# Fitting a minibinder to a tRNA methyltransferase

The target is a tRNA (Mo5U34)-methyltransferase from Phycisphaerae, possibly just one domain of it: MRVTDPVAEFRKPEALRINSRRLEHLATLGLNLHGRRVLELGAGIGELTHFWLDRGCSVVSVEPREANAVVYRERYAAESAAEVRVADLDDPPAWDETFDVVFAYGVLYHLSRPLEALRWMAERCGETMVVSTCVALGDEDRIEMEGEHAHCPSQAVSGTGCRPTRAWVVNRLSELFPRAYQTQTQPDHPDFPSDWSEADGSRLTRAVFVGTRV

The starting design is a helical minibinder of 93 residues: SAREIVERLLRRAEELLREGEELLDRLRGGEVDEEVVYEAARIFAEIEEIVKEIIRRERVLTREQYRRYKDISQEVNFNFFIVSQFKKRLGVR

Here is the predicted structure of the unmutated complex.
Amino acid sequence: MRVTDPVAEFRKPEALRINSRRLEHLATLGLNLHGRRVLELGAGIGELTHFWLDRGCSVVSVEPREANAVVYRERYAAESAAEVRVADLDDPPAWDETFDVVFAYGVLYHLSRPLEALRWMAERCGETMVVSTCVALGDEDRIEMEGEHAHCPSQAVSGTGCRPTRAWVVNRLSELFPRAYQTQTQPDHPDFPSDWSEADGSRLTRAVFVGTRV
Amino acid sequence: SAREIVERLLRRAEELLREGEELLDRLRGGEVDEEVVYEAARIFAEIEEIVKEIIRRERVLTREQYRRYKDISQEVNFNFFIVSQFKKRLGVR
């Protein structure tokens, strides 16, 4: 098993498919992006980073695994508006920078301290935070902790992740932002239910959340 | 022209948004009523369809039309969530 090849992992057909649908949906959220400075968390090898660059943003990407960041730097070497920093959001750096937009797709459920990570993100977010994560089913405000494979490029460095409910995420974001919500539209992909009453746990379920000060 | 079509779409969406927000104000004011919730949901769904039509013409928008479309899209996304919370309180789908 070749678990250490970041390109193979992040560019496998199913990853490309879900990322395409994620970006289509992201484009519908009405973010004002021209000239904005974006903090992109969990960037991997930068499969989503071009979205921000194409829309006139500058981007600071964060990736916990050095091997992924090396590939990112190679891929974005010609882009003066993009950089990646190696950091783990379960032990986040003490930066005093702020950004207009904070973007965290596929990050939260990989963390062992997701609330502390959300607080760190919100402290650096001047306008809008967009979060997408795997979620536990049910309407309760709860979070489940889960094991992950620490050596996998796309999974938790600590070996421990989480599965919050949709209510948990909305409520935590509501504690941090004057407006917080789950998007009612979803990426057009089976992992993103359009009718939550029909989700049965037979596959991963994901949702998209926004916290905003504007 | 495409810009004239978009302008009509924007004016319609803005009127619908005002109407939907009035219904949300009634819900927040304690008139938590199934008919009000469903009417608000219908209005925000119609705005969403209008936004999809504007997105198809995004490359030809004036700077002002672009700003208005983005503002509408953000408000609809938030308002749809608020409607979903009222649906949950009423125990409807």

On one side of the target site, a helix carrying A27, T28 and L29 runs into the G30–N32 loop, with R55 nearby. On the other lie the R179–Q182 strand, V170 and a loop holding Q184 and T185. The binder initially makes most of its contacts through helix 3, with some help from helix 2.

Every structure and binding effect here comes from computation, and none has been measured. Each step makes mutations in the current lead, the best design so far, and is judged against it.

## Helix 3 and the target strand

Step 1. What do K70N and F78Y do to the starting design?

Prediction: The modelled interface improves greatly, and this design becomes the current lead. Binder N70 rests against target G30, as the lysine did, while Y78 keeps the ring's contacts with target R179 and Y181. Shedding a charge and adding a hydroxyl may suit these partly polar surroundings, though neither mutation can be credited alone.

Helix 2 also settles differently. Binder E48 meets target T185, V51 meets T28, and I55 moves from T28 to A27. Binder N77 gives up a hydrogen bond to the backbone of target L29.

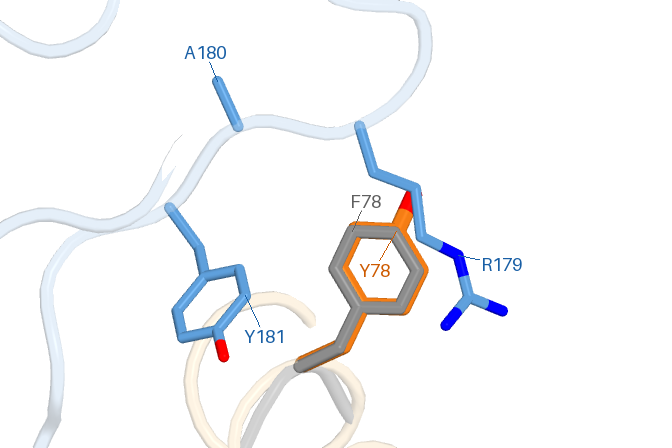
F78Y beside target R179, A180 and Y181, with the old side chain gray, the new one orange and target residues blue. Only one of the repeated predictions is pictured each time, with dashes for its possible hydrogen bonds; the text follows the consensus of the predictions, so the two can differ.

Step 2. How does the lead respond to R63H and E75D?

Prediction: It ranks far lower. Binder R63 only grazed target H34, and histidine finds no steady partner. D75 preserves the salt bridge to target R179, but helix 2 loses its new contacts despite added hydrogen bonds from helix 3. The shorter acid may have to pull the binder out of place to reach the arginine.

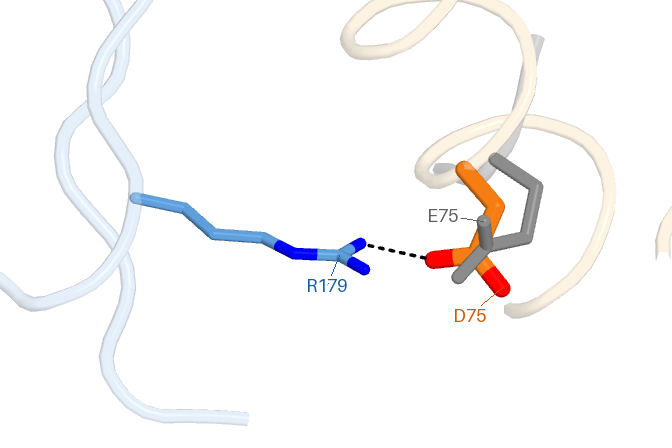
E75D with target R179.

Step 3. What happens with I55Y and E75Q?

Prediction: The design is far inferior by the score. Binder I55 lay against target A27, and E75 paired with target R179, but the variant cannot be placed reliably. Tyrosine could crowd the target helix, and glutamine cannot form a salt bridge, yet there are no dependable contacts to test either idea.

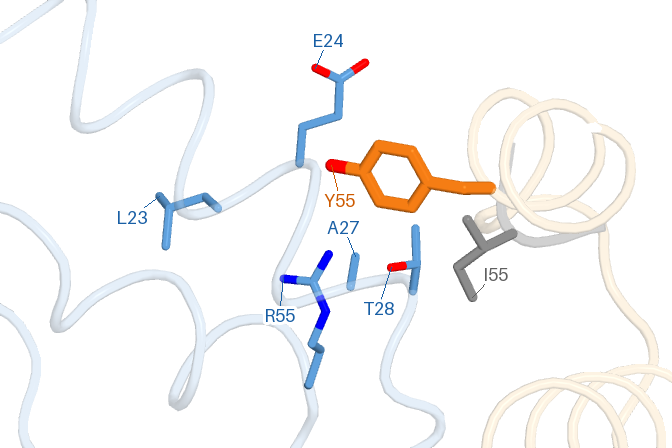
I55Y with target L23, E24, A27, T28 and R55.

Step 4. Do D25A and F80H make a difference?

Prediction: The pair is predicted to be beneficial, and both mutations join the current lead. Binder position 25, in helix 1, has no lasting target contact as either residue. H80 sits against target Q184, as phenylalanine did. The contacts leave the gain unexplained, although alanine generally favors helices and a polar ring may be a better neighbor for glutamine.

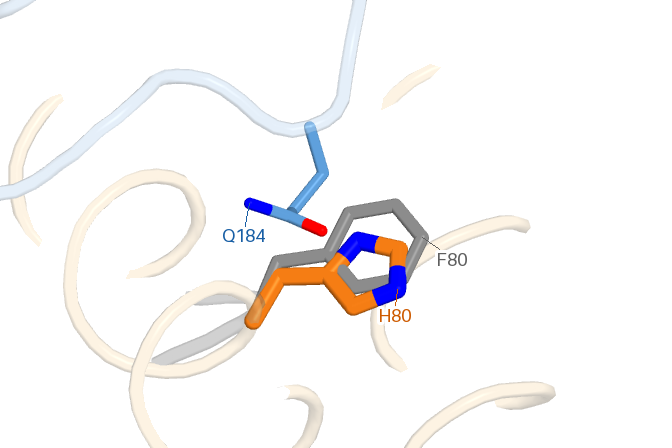
F80H next to target Q184.

## Along the binding face of helix 3

Step 5. Where do Q74I and F81V take the design?

Prediction: The modelled interface deteriorates sharply. Binder Q74 had hydrogen-bonded to the backbone of target G30, while F81 lay across target V170, Y181 and Q182. The binder now adopts another pose, with I74 skimming target R11, E47, H50 and R75, and V81 against R75. Losing both a hydrogen-bonding group and a broad ring may leave too little to hold the original site.

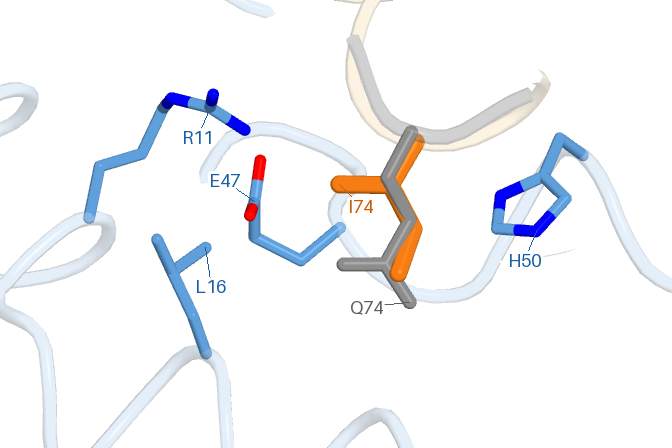
Q74I with target R11, L16, E47 and H50, the old binder overlaid on the new pose.

Step 6. What about N70L with N77I?

Prediction: This variant ranks far below the lead. Again the binder docks differently: position 70 leaves target G30 for L23 and E24, and position 77 leaves target Y181 for R75 and Y76. Replacing the amides with hydrocarbon may make a competing surface more attractive.

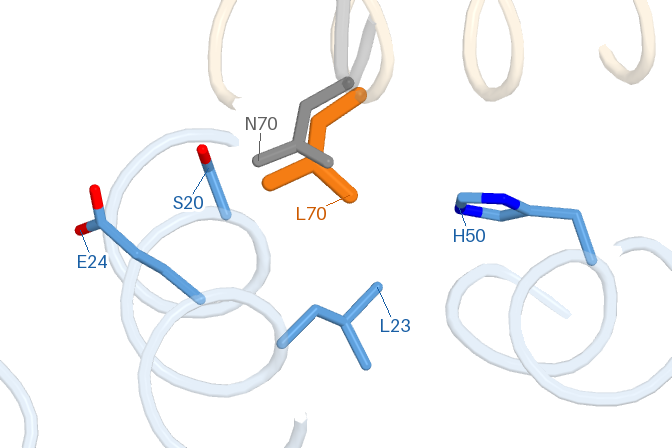
N70L with target S20, L23, E24 and H50, the old binder overlaid on the new pose.

Step 7. How do E48H and F81I fare?

Prediction: The design is predicted to bind much more weakly. Binder H48 keeps contact with target T185, adds a hydrogen bond to it and reaches Q184. However, I81 retains only target Y181, letting go of V170 and Q182. As with valine, a smaller, branched side chain seems unable to cover the patch that phenylalanine spans.

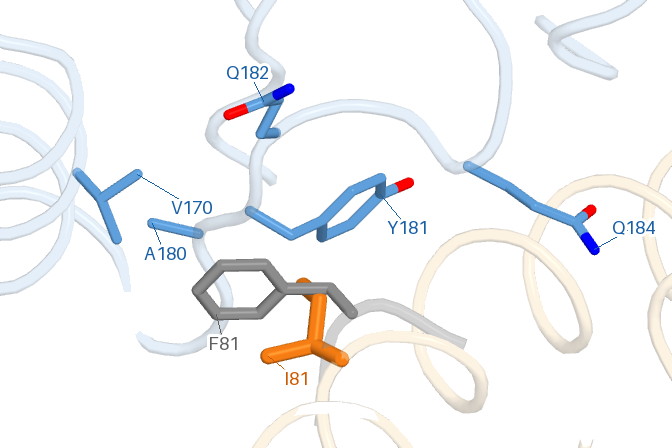
F81I among target V170, A180, Y181, Q182 and Q184.

## Helix 2 and the target's G30 loop

Step 8. What follows from E58I and N70S?

Prediction: A large drop in rank. Binder S70 gains a hydrogen bond to the backbone of target G30, but I58 forfeits the glutamate's salt bridge to target R55. Helix 2 also loses the contacts gained in step 1, suggesting that the charge pair helps position it.

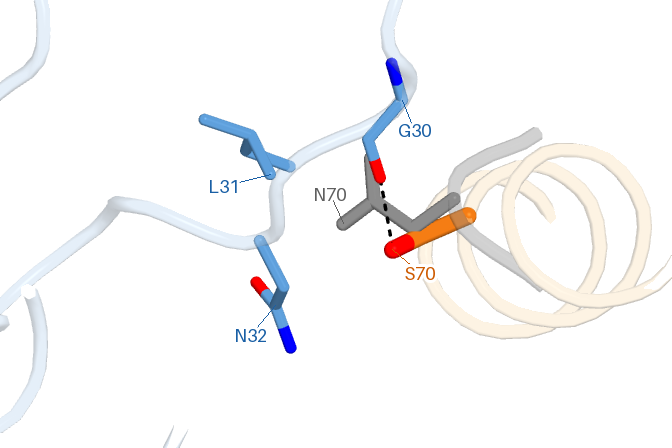
N70S beside target G30, L31 and N32.

Step 9. And K52I with N70F?

Prediction: The mutations are predicted to be strongly deleterious. Binder I52 sits against target T28, which lysine only brushed, and F70 spreads from target G30 onto L31 and N32. Meanwhile, binder S73 loses its hydrogen bonds to the target backbone, and Q74 no longer nestles against G30. The ring may prop helix 3 away from the loop.

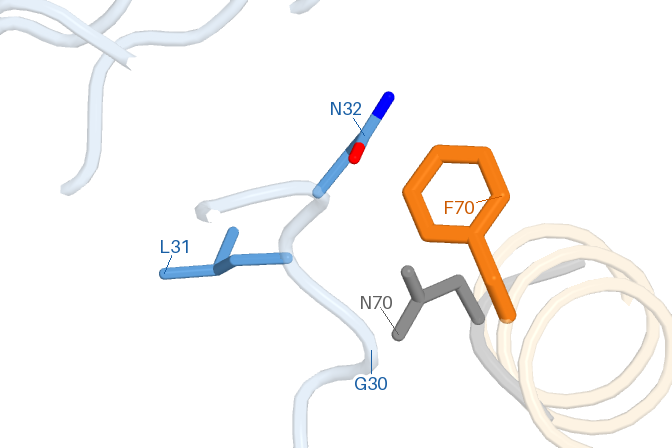
N70F against target G30, L31 and N32.

Step 10. What if E58I is paired with N70L?

Prediction: The result is markedly inferior to the lead. Binder L70 touches target G30 and N32, but the salt bridge to target R55 disappears again. Binder V51 leaves target T28, I55 slips off A27, and S73 loses its bond to T28. Binder K88 also approaches target R166, a potentially repulsive meeting of positive charges.

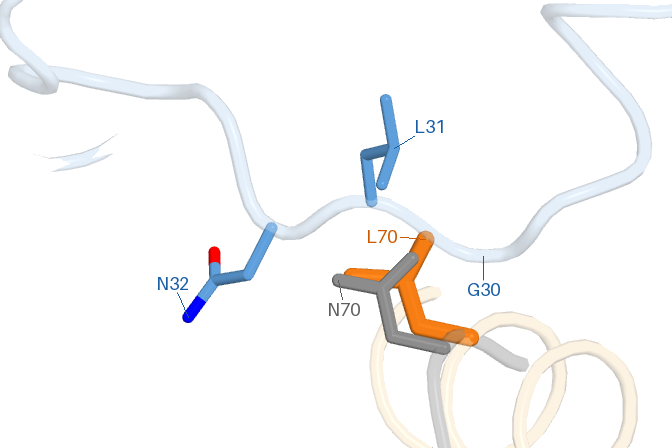
N70L near target G30, L31 and N32.

Step 11. What is the effect of E48S and K52Y?

Prediction: The pair is predicted to be roughly neutral, so the lead stays. Binder S48 keeps only faint contact with target T185, while Y52 rests on the T28 that lysine grazed. The hydrogen bonds from binder S73 vanish, but N70 forms new ones to target L31 and N32, and N77 to T28. Gains and losses may simply balance.

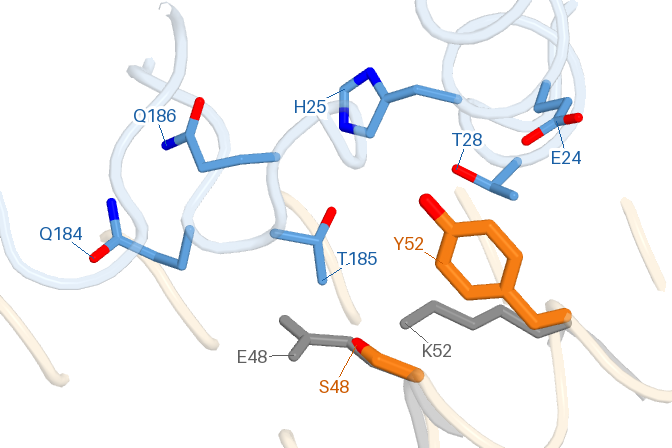
K52Y and E48S with target E24, H25, T28, Q184, T185 and Q186.

Step 12. How does N70F behave alongside E48L?

Prediction: The modelled interface deteriorates substantially. Binder L48 still contacts target T185, and F70 again covers target G30 through N32. Binder S73 and Q74 lose the same contacts as in step 9, and a salt bridge from binder K88 to target D139 appears in both variants without rescuing either. The repetition points to phenylalanine as the likely problem.

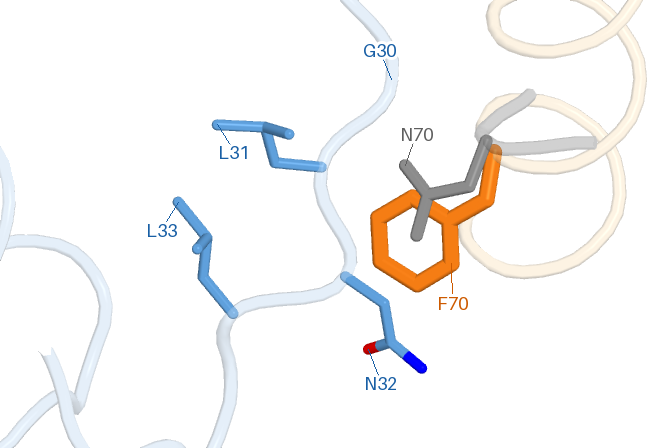
N70F with target G30, L31, N32 and L33.

## Binder position 73 and the target backbone

Step 13. What comes of S73A and Q74M?

Prediction: The rank is essentially unchanged, and the lead is kept. Binder A73 only brushes target T28 through G30, where serine made backbone hydrogen bonds. M74 trades the bond to target G30 for contact with L31. These hydrogen bonds appear dispensable, perhaps because methionine's flexible chain compensates.

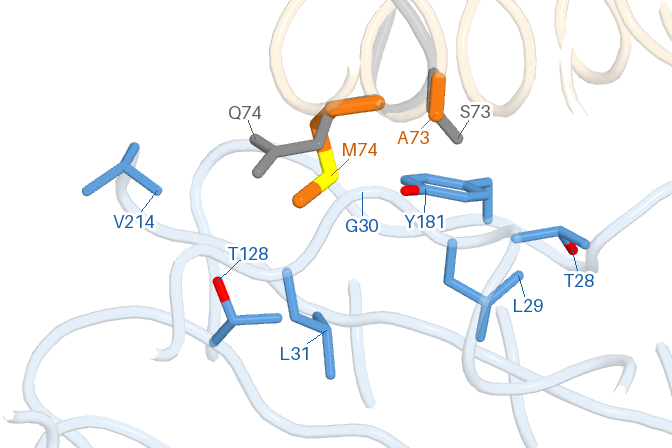
Q74M and S73A with target T28, L29, G30, L31, T128, Y181 and V214.

Step 14. What do E58D and S73T bring?

Prediction: The variant is predicted to bind far more weakly. Binder D58 keeps the charge but has no steady contact with target R55, probably for lack of reach. T73 presses on target L29 and G30 in place of serine's hydrogen bonds, and helix 2 loses its step 1 contacts. Since alanine was tolerated at 73, threonine's bulk or the missing salt bridge is the likelier cause.

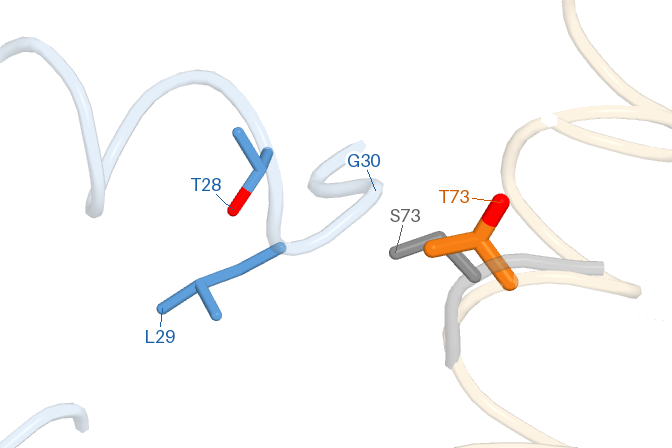
S73T beside target T28, L29 and G30.

Step 15. How does N70Q work with S73A?

Prediction: The design ranks about level with the lead and does not replace it. Binder Q70 stays on target G30 and adds a hydrogen bond to the L31 backbone, while A73 again trades serine's bonds for a light touch. The longer amide appears compatible with this loop.

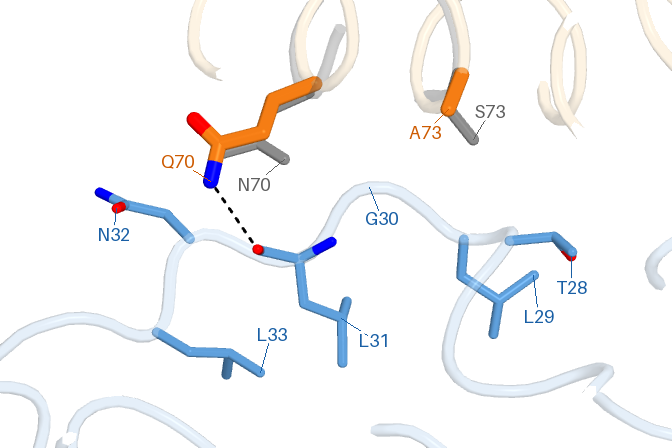
N70Q and S73A with target T28, L29, G30, L31, N32 and L33.

## What this target wants

The best design comes from step 4 and carries D25A, K70N, F78Y and F80H. It ranks far above the start, and its interface is predicted with confidence.

Its sequence is: SAREIVERLLRRAEELLREGEELLARLRGGEVDEEVVYEAARIFAEIEEIVKEIIRRERVLTREQYRRYNDISQEVNYNHFIVSQFKKRLGVR

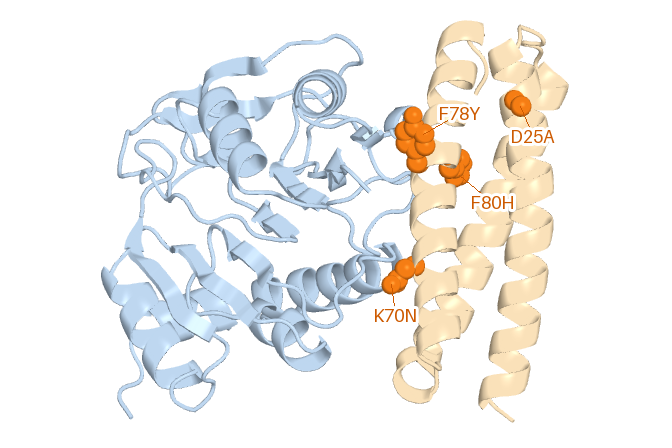
The whole final complex, with the target pale blue, the binder pale orange and side chains that differ from the start as orange spheres.

Because mutations came in pairs, preferences at single positions remain inferences. The predictions favor a row of rings on binder helix 3: Y78 against target R179 and Y181, H80 against Q184, and F81 across V170, Y181 and Q182. Binder N77 also rests on target Y181.

At the target's G30 loop, they favor an amide at binder position 70, serine or alanine at 73, and an unbranched glutamine or methionine at 74. Binder E58 and E75 appear to need both their charge and their length to pair well with target R55 and R179. On helix 2, compact V51 and I55 fit target T28 and A27, while binder positions 48 and 52 show some tolerance.

The predictions argue against leucine or phenylalanine at binder position 70, smaller branched residues at 81, and shortening or neutralizing the salt-bridging glutamates. Extra contacts repeatedly fail to pay off in the models when they come at the cost of how helices 2 and 3 sit on the target.